Client: The target is bacterial coproporphyrinogen III oxidase, with this sequence: MKIKIRKELFLAIYNNEHFSANDLKSFPLDSDEKEYLSDEYVEKKLKEMSFIGAVLSCGFDKHGDEMFSKGFMFNHIDWEVVDYDNYSEDSNYLSLKRESLLTILQDKQSALSESYSLHKRAWKHFNQLCAQHSELRPCLDQYISEHDNCRLDIKAEMLAVENAITFYKNIKQPVENGS

The starting design is a 77-residue minibinder: SRLRFFNFPFDPSEGGIERLVRKVRRYIEYFGIEDLTEEDLGEIAIFQARENFPDYPLTPEIIRRIRRIAAEIYRRR

Folding the sequences together gives this model.
Amino acid sequence: MKIKIRKELFLAIYNNEHFSANDLKSFPLDSDEKEYLSDEYVEKKLKEMSFIGAVLSCGFDKHGDEMFSKGFMFNHIDWEVVDYDNYSEDSNYLSLKRESLLTILQDKQSALSESYSLHKRAWKHFNQLCAQHSELRPCLDQYISEHDNCRLDIKAEMLAVENAITFYKNIKQPVENGS
Amino acid sequence: SRLRFFNFPFDPSEGGIERLVRKVRRYIEYFGIEDLTEEDLGEIAIFQARENFPDYPLTPEIIRRIRRIAAEIYRRR
């Protein structure tokens, strides 16, 4: 696994057992220019490193700032230390948020399909019991009807979820690539 | 504040773990991380499951399922 990182950020993490986001933002880029890493770059790289386990939360300092240390993945990464690291977030991050919601809707669609199958099997088994023991029909007929009505309700909800999925797949693509 | 990357409940089924691993791969792609290995994908998915669902104990069976599904997803691209 290979990760690109600015030299100043890498050195700030490598040389410090514990650090906060504010510690990393305070690390100077070049003594001649007196520049600092941008807050946005530090936050995005810290988020990236935290996601994969390269850094881990290890408590809070006296100011309430979250502290980090090097995590289990840190030594397994092939670090590409560079003087410049271009990091674009906006459109890719929004795409990931859309896909998270899409995953929720697809999970709901799966759960509804399973529930539909369950009610269909229950309906079938209740009818089989009534066929074997006709005396049970007066007490089971209500349950047979309820399972049938639940199947209709589930189908209606599946249609609503399918429409929502179609809507999210089709809304506001960032760019039309016209040639 | 704690970094949270997922907003869905944990689902230990084959389908639920497939969705978790696909989302983990998407974040890895978003971050521009290169030369990901099959093992890396599995281990990051296990880590993310622990971080996002701390109240759900990951049994050895669930961990093996995550690794297997991660291997399958890695090979499909």
């Amino acid at each position: 696994m290979k990760i690109k990182i600015r030299k100043e950020l890498f050195l700030a993490i490598y040389n410090n057992e514990h650090f906060s986001a504010n510690d990393l933002k305070s690390f100077p880029l070049d003594s001649d220019e007196k520049e600092y890493l941008s807050d946005e770059y530090v936050e995005k790289k810290l988020k990236e490193m935290s996601f994969i386990g390269a850094v881990l939360s290890c408590g809070f300092d006296k100011h309430g700032d979250e502290m980090f240390s090097k995590g289990f993945m840190f030594n397994h990464i092939d670090w590409e230390v560079v003087d410049y690291d271009n990091y674009s977030e906006d459109s890719n991050y929004l795409s990931l948020k859309r896909e998270s919601l899409l995953t929720i809707l697809q999970d709901k669609q799966s759960a509804l399909s399973e529930s539909y199958s369950l009610h269909k099997r229950a309906w079938k088994h209740f009818n089989q019991l009534c066929a074997q023991h006709s005396e049970l029909r007066p007490c089971l007929d209500q349950y047979i009807s309820e399972h049938d009505n639940c199947r209709l309700d589930i189908k209606a909800e599946m249609l609503a979820v399918e429409n929502a999925i179609t809507f999210y797949k089709n809304i506001k693509q960032p760019v039309e690539n016209g040639s | 504040s704690r970094l949270r990357f997922f907003n869905f409940p944990f689902d230990p089924s084959e389908g639920g773990i497939e969705r978790l691993v696909r989302k983990v791969r998407r974040y890895i792609e978003y971050f521009g991380i290169e030369d990901l290995t099959e093992e890396d994908l599995g281990e990051i998915a296990i880590f993310q499951a622990r971080e996002n669902f701390p109240d759900y104990p990951l049994t050895p069976e669930i961990i093996r399922r995550i690794r297997r599904i991660a291997a399958e997803i890695y090979r499909r691209r």

Consultant: All structures and binding effects discussed here are computed, not measured.

Client: What does F8W do? The binder's Phe8 sits in a loop and has no steady contact with the target.

Consultant: Predicted binding is essentially unchanged. Trp8 only grazes the target's Asp107, and the binder's Phe6 loses its contact with the target's Phe51. The larger ring seems to find little to bury itself against, so the starting sequence remains the working design.

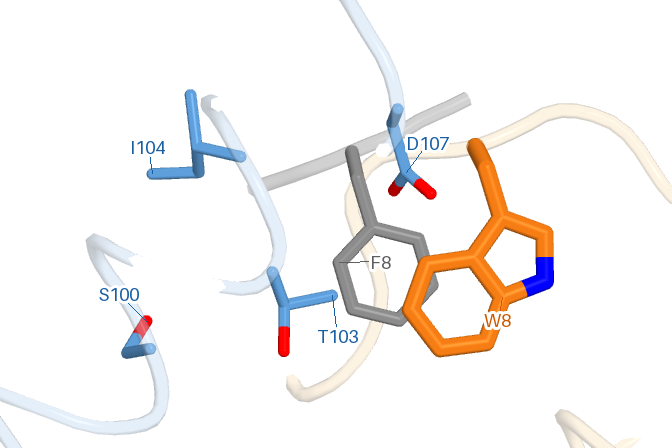
F8W near the target's Ser100, Thr103, Ile104 and Asp107, with the old side chain in gray, the new one in orange and target residues in blue. Each close-up shows one of several predicted models, with close polar atoms joined by dashes; a bond that most other predictions lack is treated as absent in the text.

Client: And V24M? Val24, in the binder's first helix, rests against the target's Phe51.

Consultant: This is expected to be a weaker binder, and we keep valine. Met24 still reaches Phe51, and the binder's Leu3 picks up the target's Lys47, but the binder's Phe6 and Phe47 come off Phe51 and its Ile33 leaves the target's Ile52. The longer side chain probably crowds a cluster that fits well around compact valine.

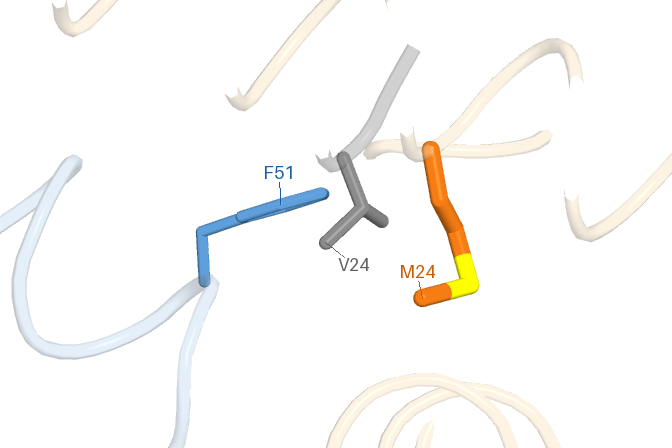
V24M beside the target's Phe51.

Client: Lys23, on the same helix, just brushes the target's Glu99 and Ser100. What happens with K23S?

Consultant: There is no real change in predicted binding, and the substitution is not kept. Ser23 makes no steady contact and the binder shifts. Its Arg26 loses a salt bridge to the target's Glu99, while its Tyr27 and Tyr30 leave the target's Leu96 and Asn92, respectively. That suggests these contacts contribute little.

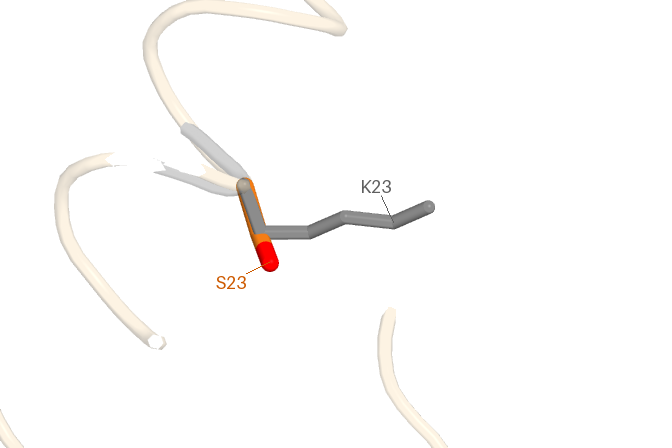
K23S, with the old binder laid onto the new pose and no target residue close enough to be drawn.

Client: In the binder's second helix, Ile44 lies against the target's Met1, Phe51 and Ile52. How does I44V fare?

Consultant: Predicted binding stays about level, so Ile44 remains. Valine touches the same residues, and a slightly smaller branched hydrophobe apparently serves as well. Elsewhere, the binder's Phe8 meets the target's Asp107 and its Asp40 hydrogen-bonds to the Met1 backbone, while its Tyr27 and Tyr30 again leave Leu96 and Asn92.

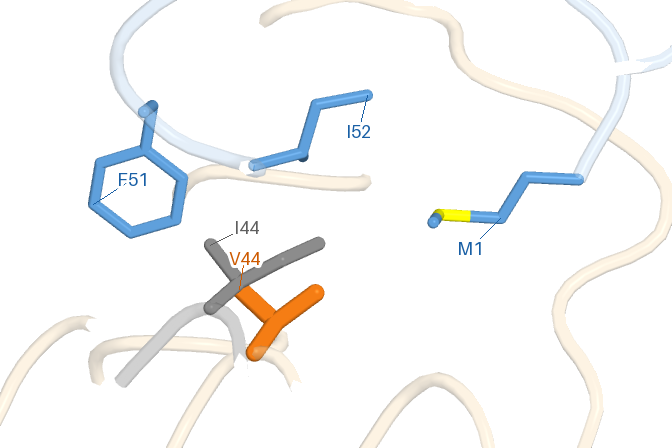
I44V among the target's Met1, Phe51 and Ile52.

Client: What about K23Y/E34R? Lys23 has only its glancing contacts, and the binder's loop residue Glu34 forms a backbone-to-backbone hydrogen bond with the target's Lys2.

Consultant: The pair leaves predicted binding essentially unchanged, and neither is carried forward. Tyr23 hydrogen-bonds to the target's Thr103. Arg34 keeps the backbone bond, lies against Lys2 and forms a salt bridge with the target's Glu80. Exposed polar contacts often bring little, because water satisfies those groups nearly as well, and that may be the case here.

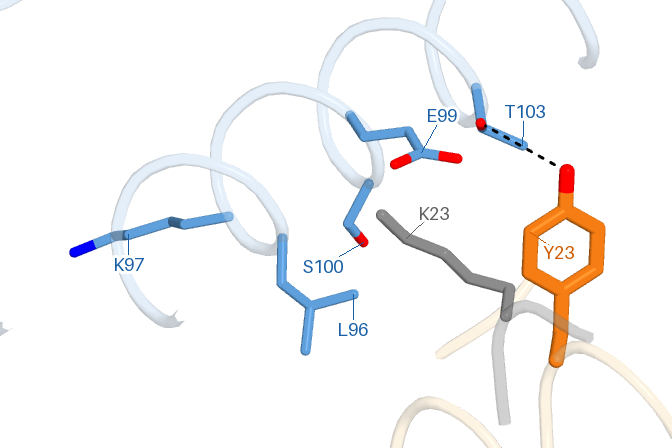
K23Y near the target's Leu96, Lys97, Glu99, Ser100 and Thr103.

Client: Next is F5Y/Y27F/F47M/Q48I. All the original residues touch the target's Phe51. Phe5 also meets the target's Lys47, Tyr27 its Leu96, and Phe47 its Ile52, Gly53, Leu56 and Phe72. Gln48 hydrogen-bonds to the Phe51 backbone.

Consultant: Predicted binding is greatly reduced, and the design is dropped. It has no reliable modelled position on the target, so there are no new contacts to read. Isoleucine cannot make the side-chain hydrogen bond of Gln48, and changing so much around Phe51 may undo the fit, but no single substitution can be blamed.

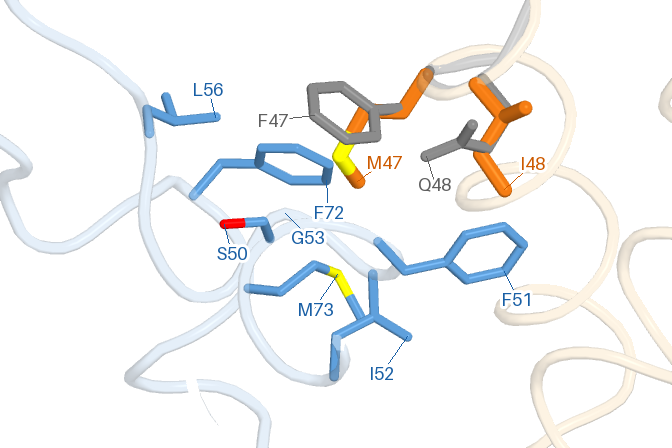
F47M and Q48I, with the variant laid onto the earlier design's pose, near the target's Ser50, Phe51, Ile52, Gly53, Leu56 and Phe72.

Client: How about Y27L/Y30F, in the first helix? Tyr27 contacts the target's Phe51 and Leu96, and Tyr30 its Asn92 and Leu96.

Consultant: Predicted binding is reduced, so both tyrosines stay. Leu27 holds the same partners, while Phe30 keeps Asn92 and trades Leu96 for the target's Tyr93. The binder's Phe5 loses the target's Lys47, and its Ile44 loses Phe51. The cost may lie in that looser packing nearby, though the substitutions cannot be separated.

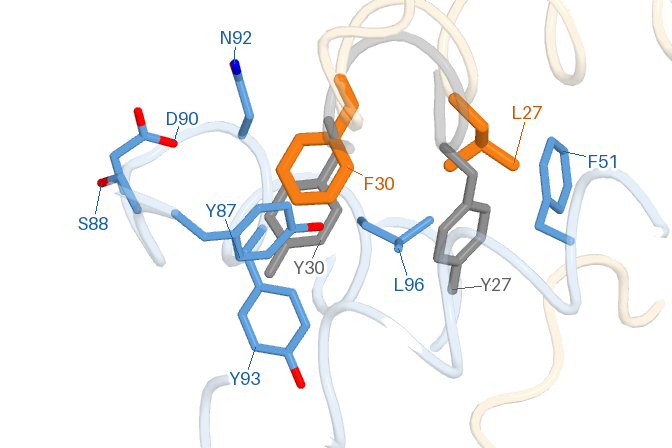
Y27L and Y30F with the target's Phe51, Asn92, Tyr93 and Leu96.

Client: What does E34M do alone, given the backbone bond from Glu34 to the target's Lys2?

Consultant: Predicted binding is about the same, and Glu34 is retained. Met34 makes that bond too, as arginine did. The position seems to work through its main chain, with little regard for side-chain charge.

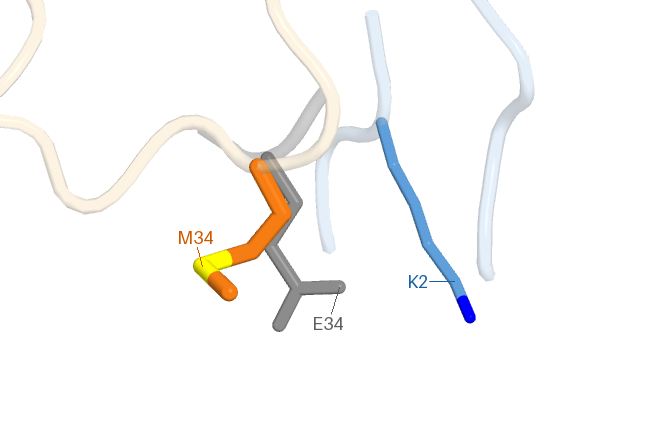
E34M next to the target's Lys2.

Client: Now Y30R/E34Q/I44A/F47W. On the target, Tyr30 touches Asn92 and Leu96, Glu34 bonds to Lys2, Ile44 covers Met1, Phe51 and Ile52, and Phe47 spans Phe51, Ile52, Gly53, Leu56 and Phe72.

Consultant: This is expected to be a much weaker binder and is set aside. No trustworthy pose emerges. Alanine removes most of the hydrophobic side chain at 44, while tryptophan adds bulk a turn away at 47. Either could spoil the fit of the second helix, but this design doesn't isolate them.

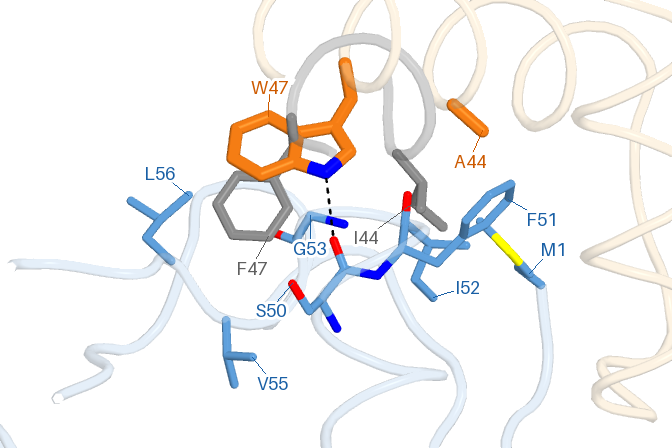
F47W and I44A near the target's Met1, Ser50, Phe51, Ile52, Gly53, Val55 and Leu56.

Client: And S1Y/R19I/Y30K/L36Y? Ser1 has no steady partner, Arg19 forms a salt bridge with the target's Asp107, Tyr30 rests on its Asn92 and Leu96, and Leu36 skims its Met1.

Consultant: Overall, predicted binding is little changed, and the working design stands. The pose moves, bringing Tyr1 onto the target's Phe60 and Tyr36 onto Met1. Ile19 loses Asp107, and Lys30 only grazes the target's Glu99. The binder's backbone bonds from Glu34 to Lys2 and Asp35 to Met1 give way to a bond from Asp35 to the Lys2 backbone. Gains and losses may be cancelling.

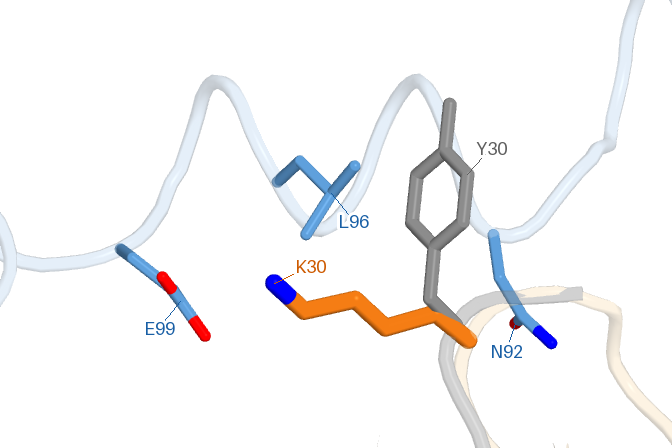
Y30K, with the old binder laid onto the new pose, near the target's Asn92, Leu96 and Glu99.

Client: What comes of F47H/N52S, in the second helix? Phe47 lies across the target's Phe51, Ile52, Gly53, Leu56 and Phe72, and Asn52 has no steady contact.

Consultant: Predicted binding is improved, and this becomes the working design. His47 sits against the target's Ile52 and Gly53 and hydrogen-bonds to the backbone of its Ser50 and Gly53. The binder's Asp40 also bonds to the Met1 backbone. Histidine offers a flat ring with polar nitrogens, which plausibly suits exposed backbone better than phenylalanine does. Ser52 has no steady partner, so His47 is the likelier cause, though they arrive together.

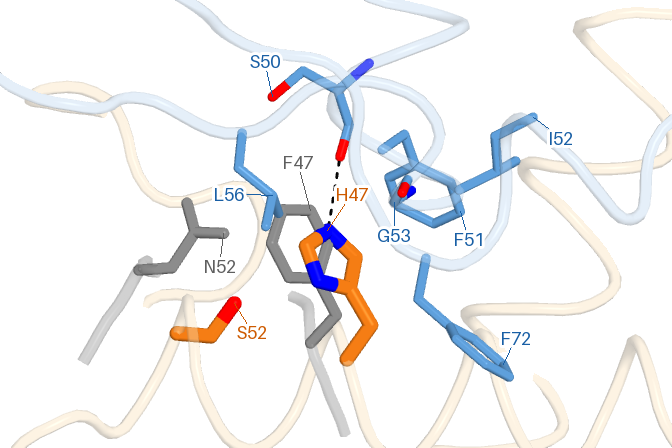
F47H and N52S, with the target's Ser50, Phe51, Ile52, Gly53, Leu56 and Phe72.

Client: Leu3, in the binder's opening loop, has no lasting contact in this working design. What does L3F do?

Consultant: It is expected to make a stronger binder, and Phe3 joins the working design. The ring settles against the target's Leu46, Lys47, Ser50 and Phe68. Next door, the binder's Arg2 gains a salt bridge with the target's Glu43 and lies against its Glu66 and Phe68. The aromatic ring probably fills a largely nonpolar patch that leucine did not hold, anchoring the loop.

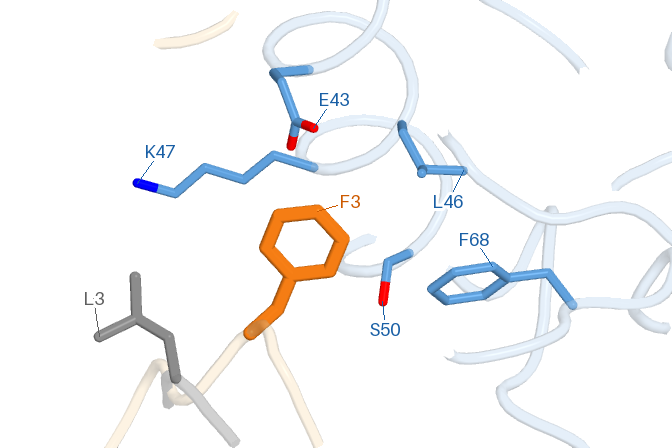
L3F with the target's Glu43, Leu46, Lys47, Ser50 and Phe68.

Client: Then F5M/Y27L/I33L/E43R. On the target, Phe5 touches Lys47 and Phe51, Tyr27 now touches only Phe51, and the loop residue Ile33 meets Met1, Ile3, Glu48 and Ile52. The binder's Glu43 grazes Met73.

Consultant: Here predicted binding is sharply reduced, and none of these is kept. Met5 and Leu27 still reach Phe51, but Met5 loses Lys47 and Leu33 loses Ile52. Arg43 lies on the target's Phe72, Met73 and His76. The binder shifts, and its Arg2 loses the target's Glu43, Glu66 and Phe68. Unsettling that loop may be part of the cost, although the responsible substitution is unclear.

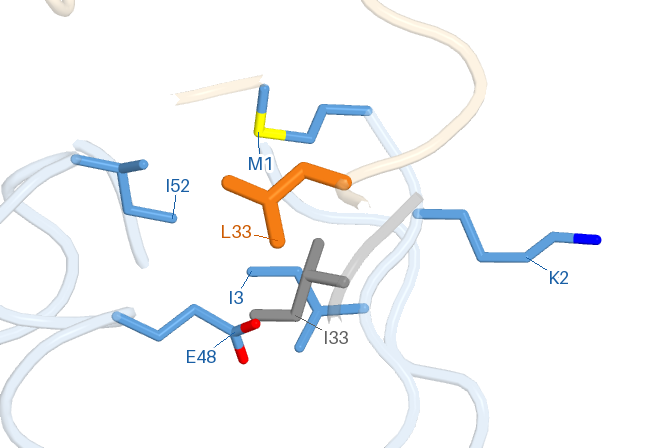
I33L among the target's Met1, Lys2, Ile3, Glu48 and Ile52.

Client: What about Y27N/I33Y/D35G/D40M? Tyr27 rests on the target's Phe51, and Ile33 on its Met1, Ile3, Glu48 and Ile52. Asp35 pairs with Met1 backbone to backbone, and Asp40, in the second helix, touches Met1 and bonds to its backbone.

Consultant: Predicted binding is improved, making this the working design. Tyr33 keeps the isoleucine's partners and adds a hydrogen bond to Glu48. Met40 gives up the bond to Met1 but spreads across the target's Met1, Met73 and His76. Asn27 still touches Phe51, so a ring is not essential there, and Gly35 keeps the backbone pairing. The binder's Ile44 moves from Met1 to Met73, and its His47 loses the Gly53 bond. Tyr33 and Met40 are plausible contributors, adding a polar link and nonpolar cover, but neither is isolated.

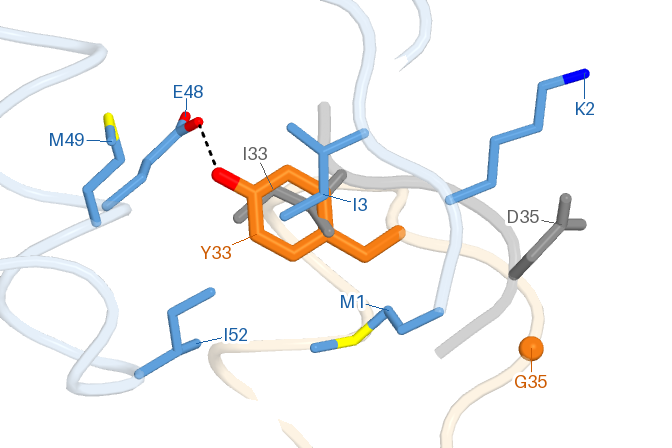
I33Y and D35G near the target's Met1, Lys2, Ile3, Glu48, Met49 and Ile52.

Client: How does Y33I/M40D/H47F/T59D compare? Tyr33 and Met40 have the contacts you just described, His47 bonds to the target's Ser50 backbone and touches its Gly53 and Phe72, and the loop residue Thr59 has no steady partner.

Consultant: It is expected to be a weaker binder, so the working design is retained. Ile33 lacks the bond to the target's Glu48, and Asp40 does not reach its His76. Phe47 regains broad nonpolar contact but cannot bond to Ser50, and Asp59 has no steady contact. This fits a benefit from Tyr33, Met40 and His47 as a group, without showing which matters most.

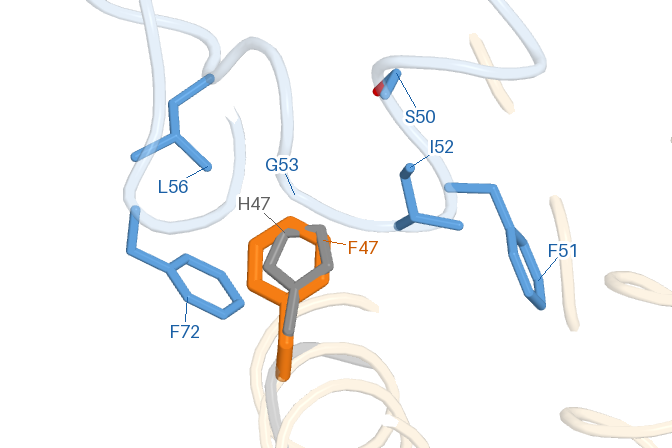
H47F with the target's Ser50, Phe51, Ile52, Gly53, Leu56 and Phe72.

Client: Which design is best overall?

Consultant: The one carrying L3F/Y27N/I33Y/D35G/D40M/F47H/N52S. It has a confidently modelled interface and is expected to be a much stronger binder than the starting design.

Its sequence is: SRFRFFNFPFDPSEGGIERLVRKVRRNIEYFGYEGLTEEMLGEIAIHQARESFPDYPLTPEIIRRIRRIAAEIYRRR

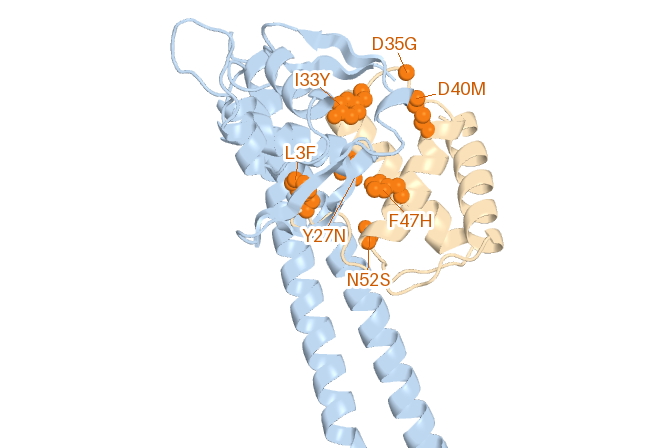
The whole final complex, with the target in pale blue, the binder in pale orange and the side chains that differ from the start as orange spheres.

Client: So what does this target want from a binder?

Consultant: The predictions favor a close, mostly nonpolar fit around the target's Phe51, supplied by the binder's Phe5, Phe6, Val24, Phe31 and Ile44, with Asn27 alongside. Position 24 favors compact valine over methionine, and 44 accepts isoleucine or valine. The clearest single gain is an aromatic ring at 3, against the target's Leu46 and Phe68, which comes with a salt bridge from the binder's Arg2 to the target's Glu43.

Around that core, the predictions favor side chains that both pack and hydrogen-bond: His47 to the target's Ser50 backbone, Gln48 to its Phe51 backbone and Tyr33 to its Glu48. Binder positions 34 and 35 pair with the target's Lys2 and Met1 through the main chain and tolerate varied side chains, while a flexible hydrophobe at 40 covers Met1, Met73 and His76. The support for these comes mostly from combined substitutions.

The predictions argue against crowding Phe51 or replacing several of its partners at once, and they show little reward for contacts out toward the target's Glu99, Thr103 and Asp107.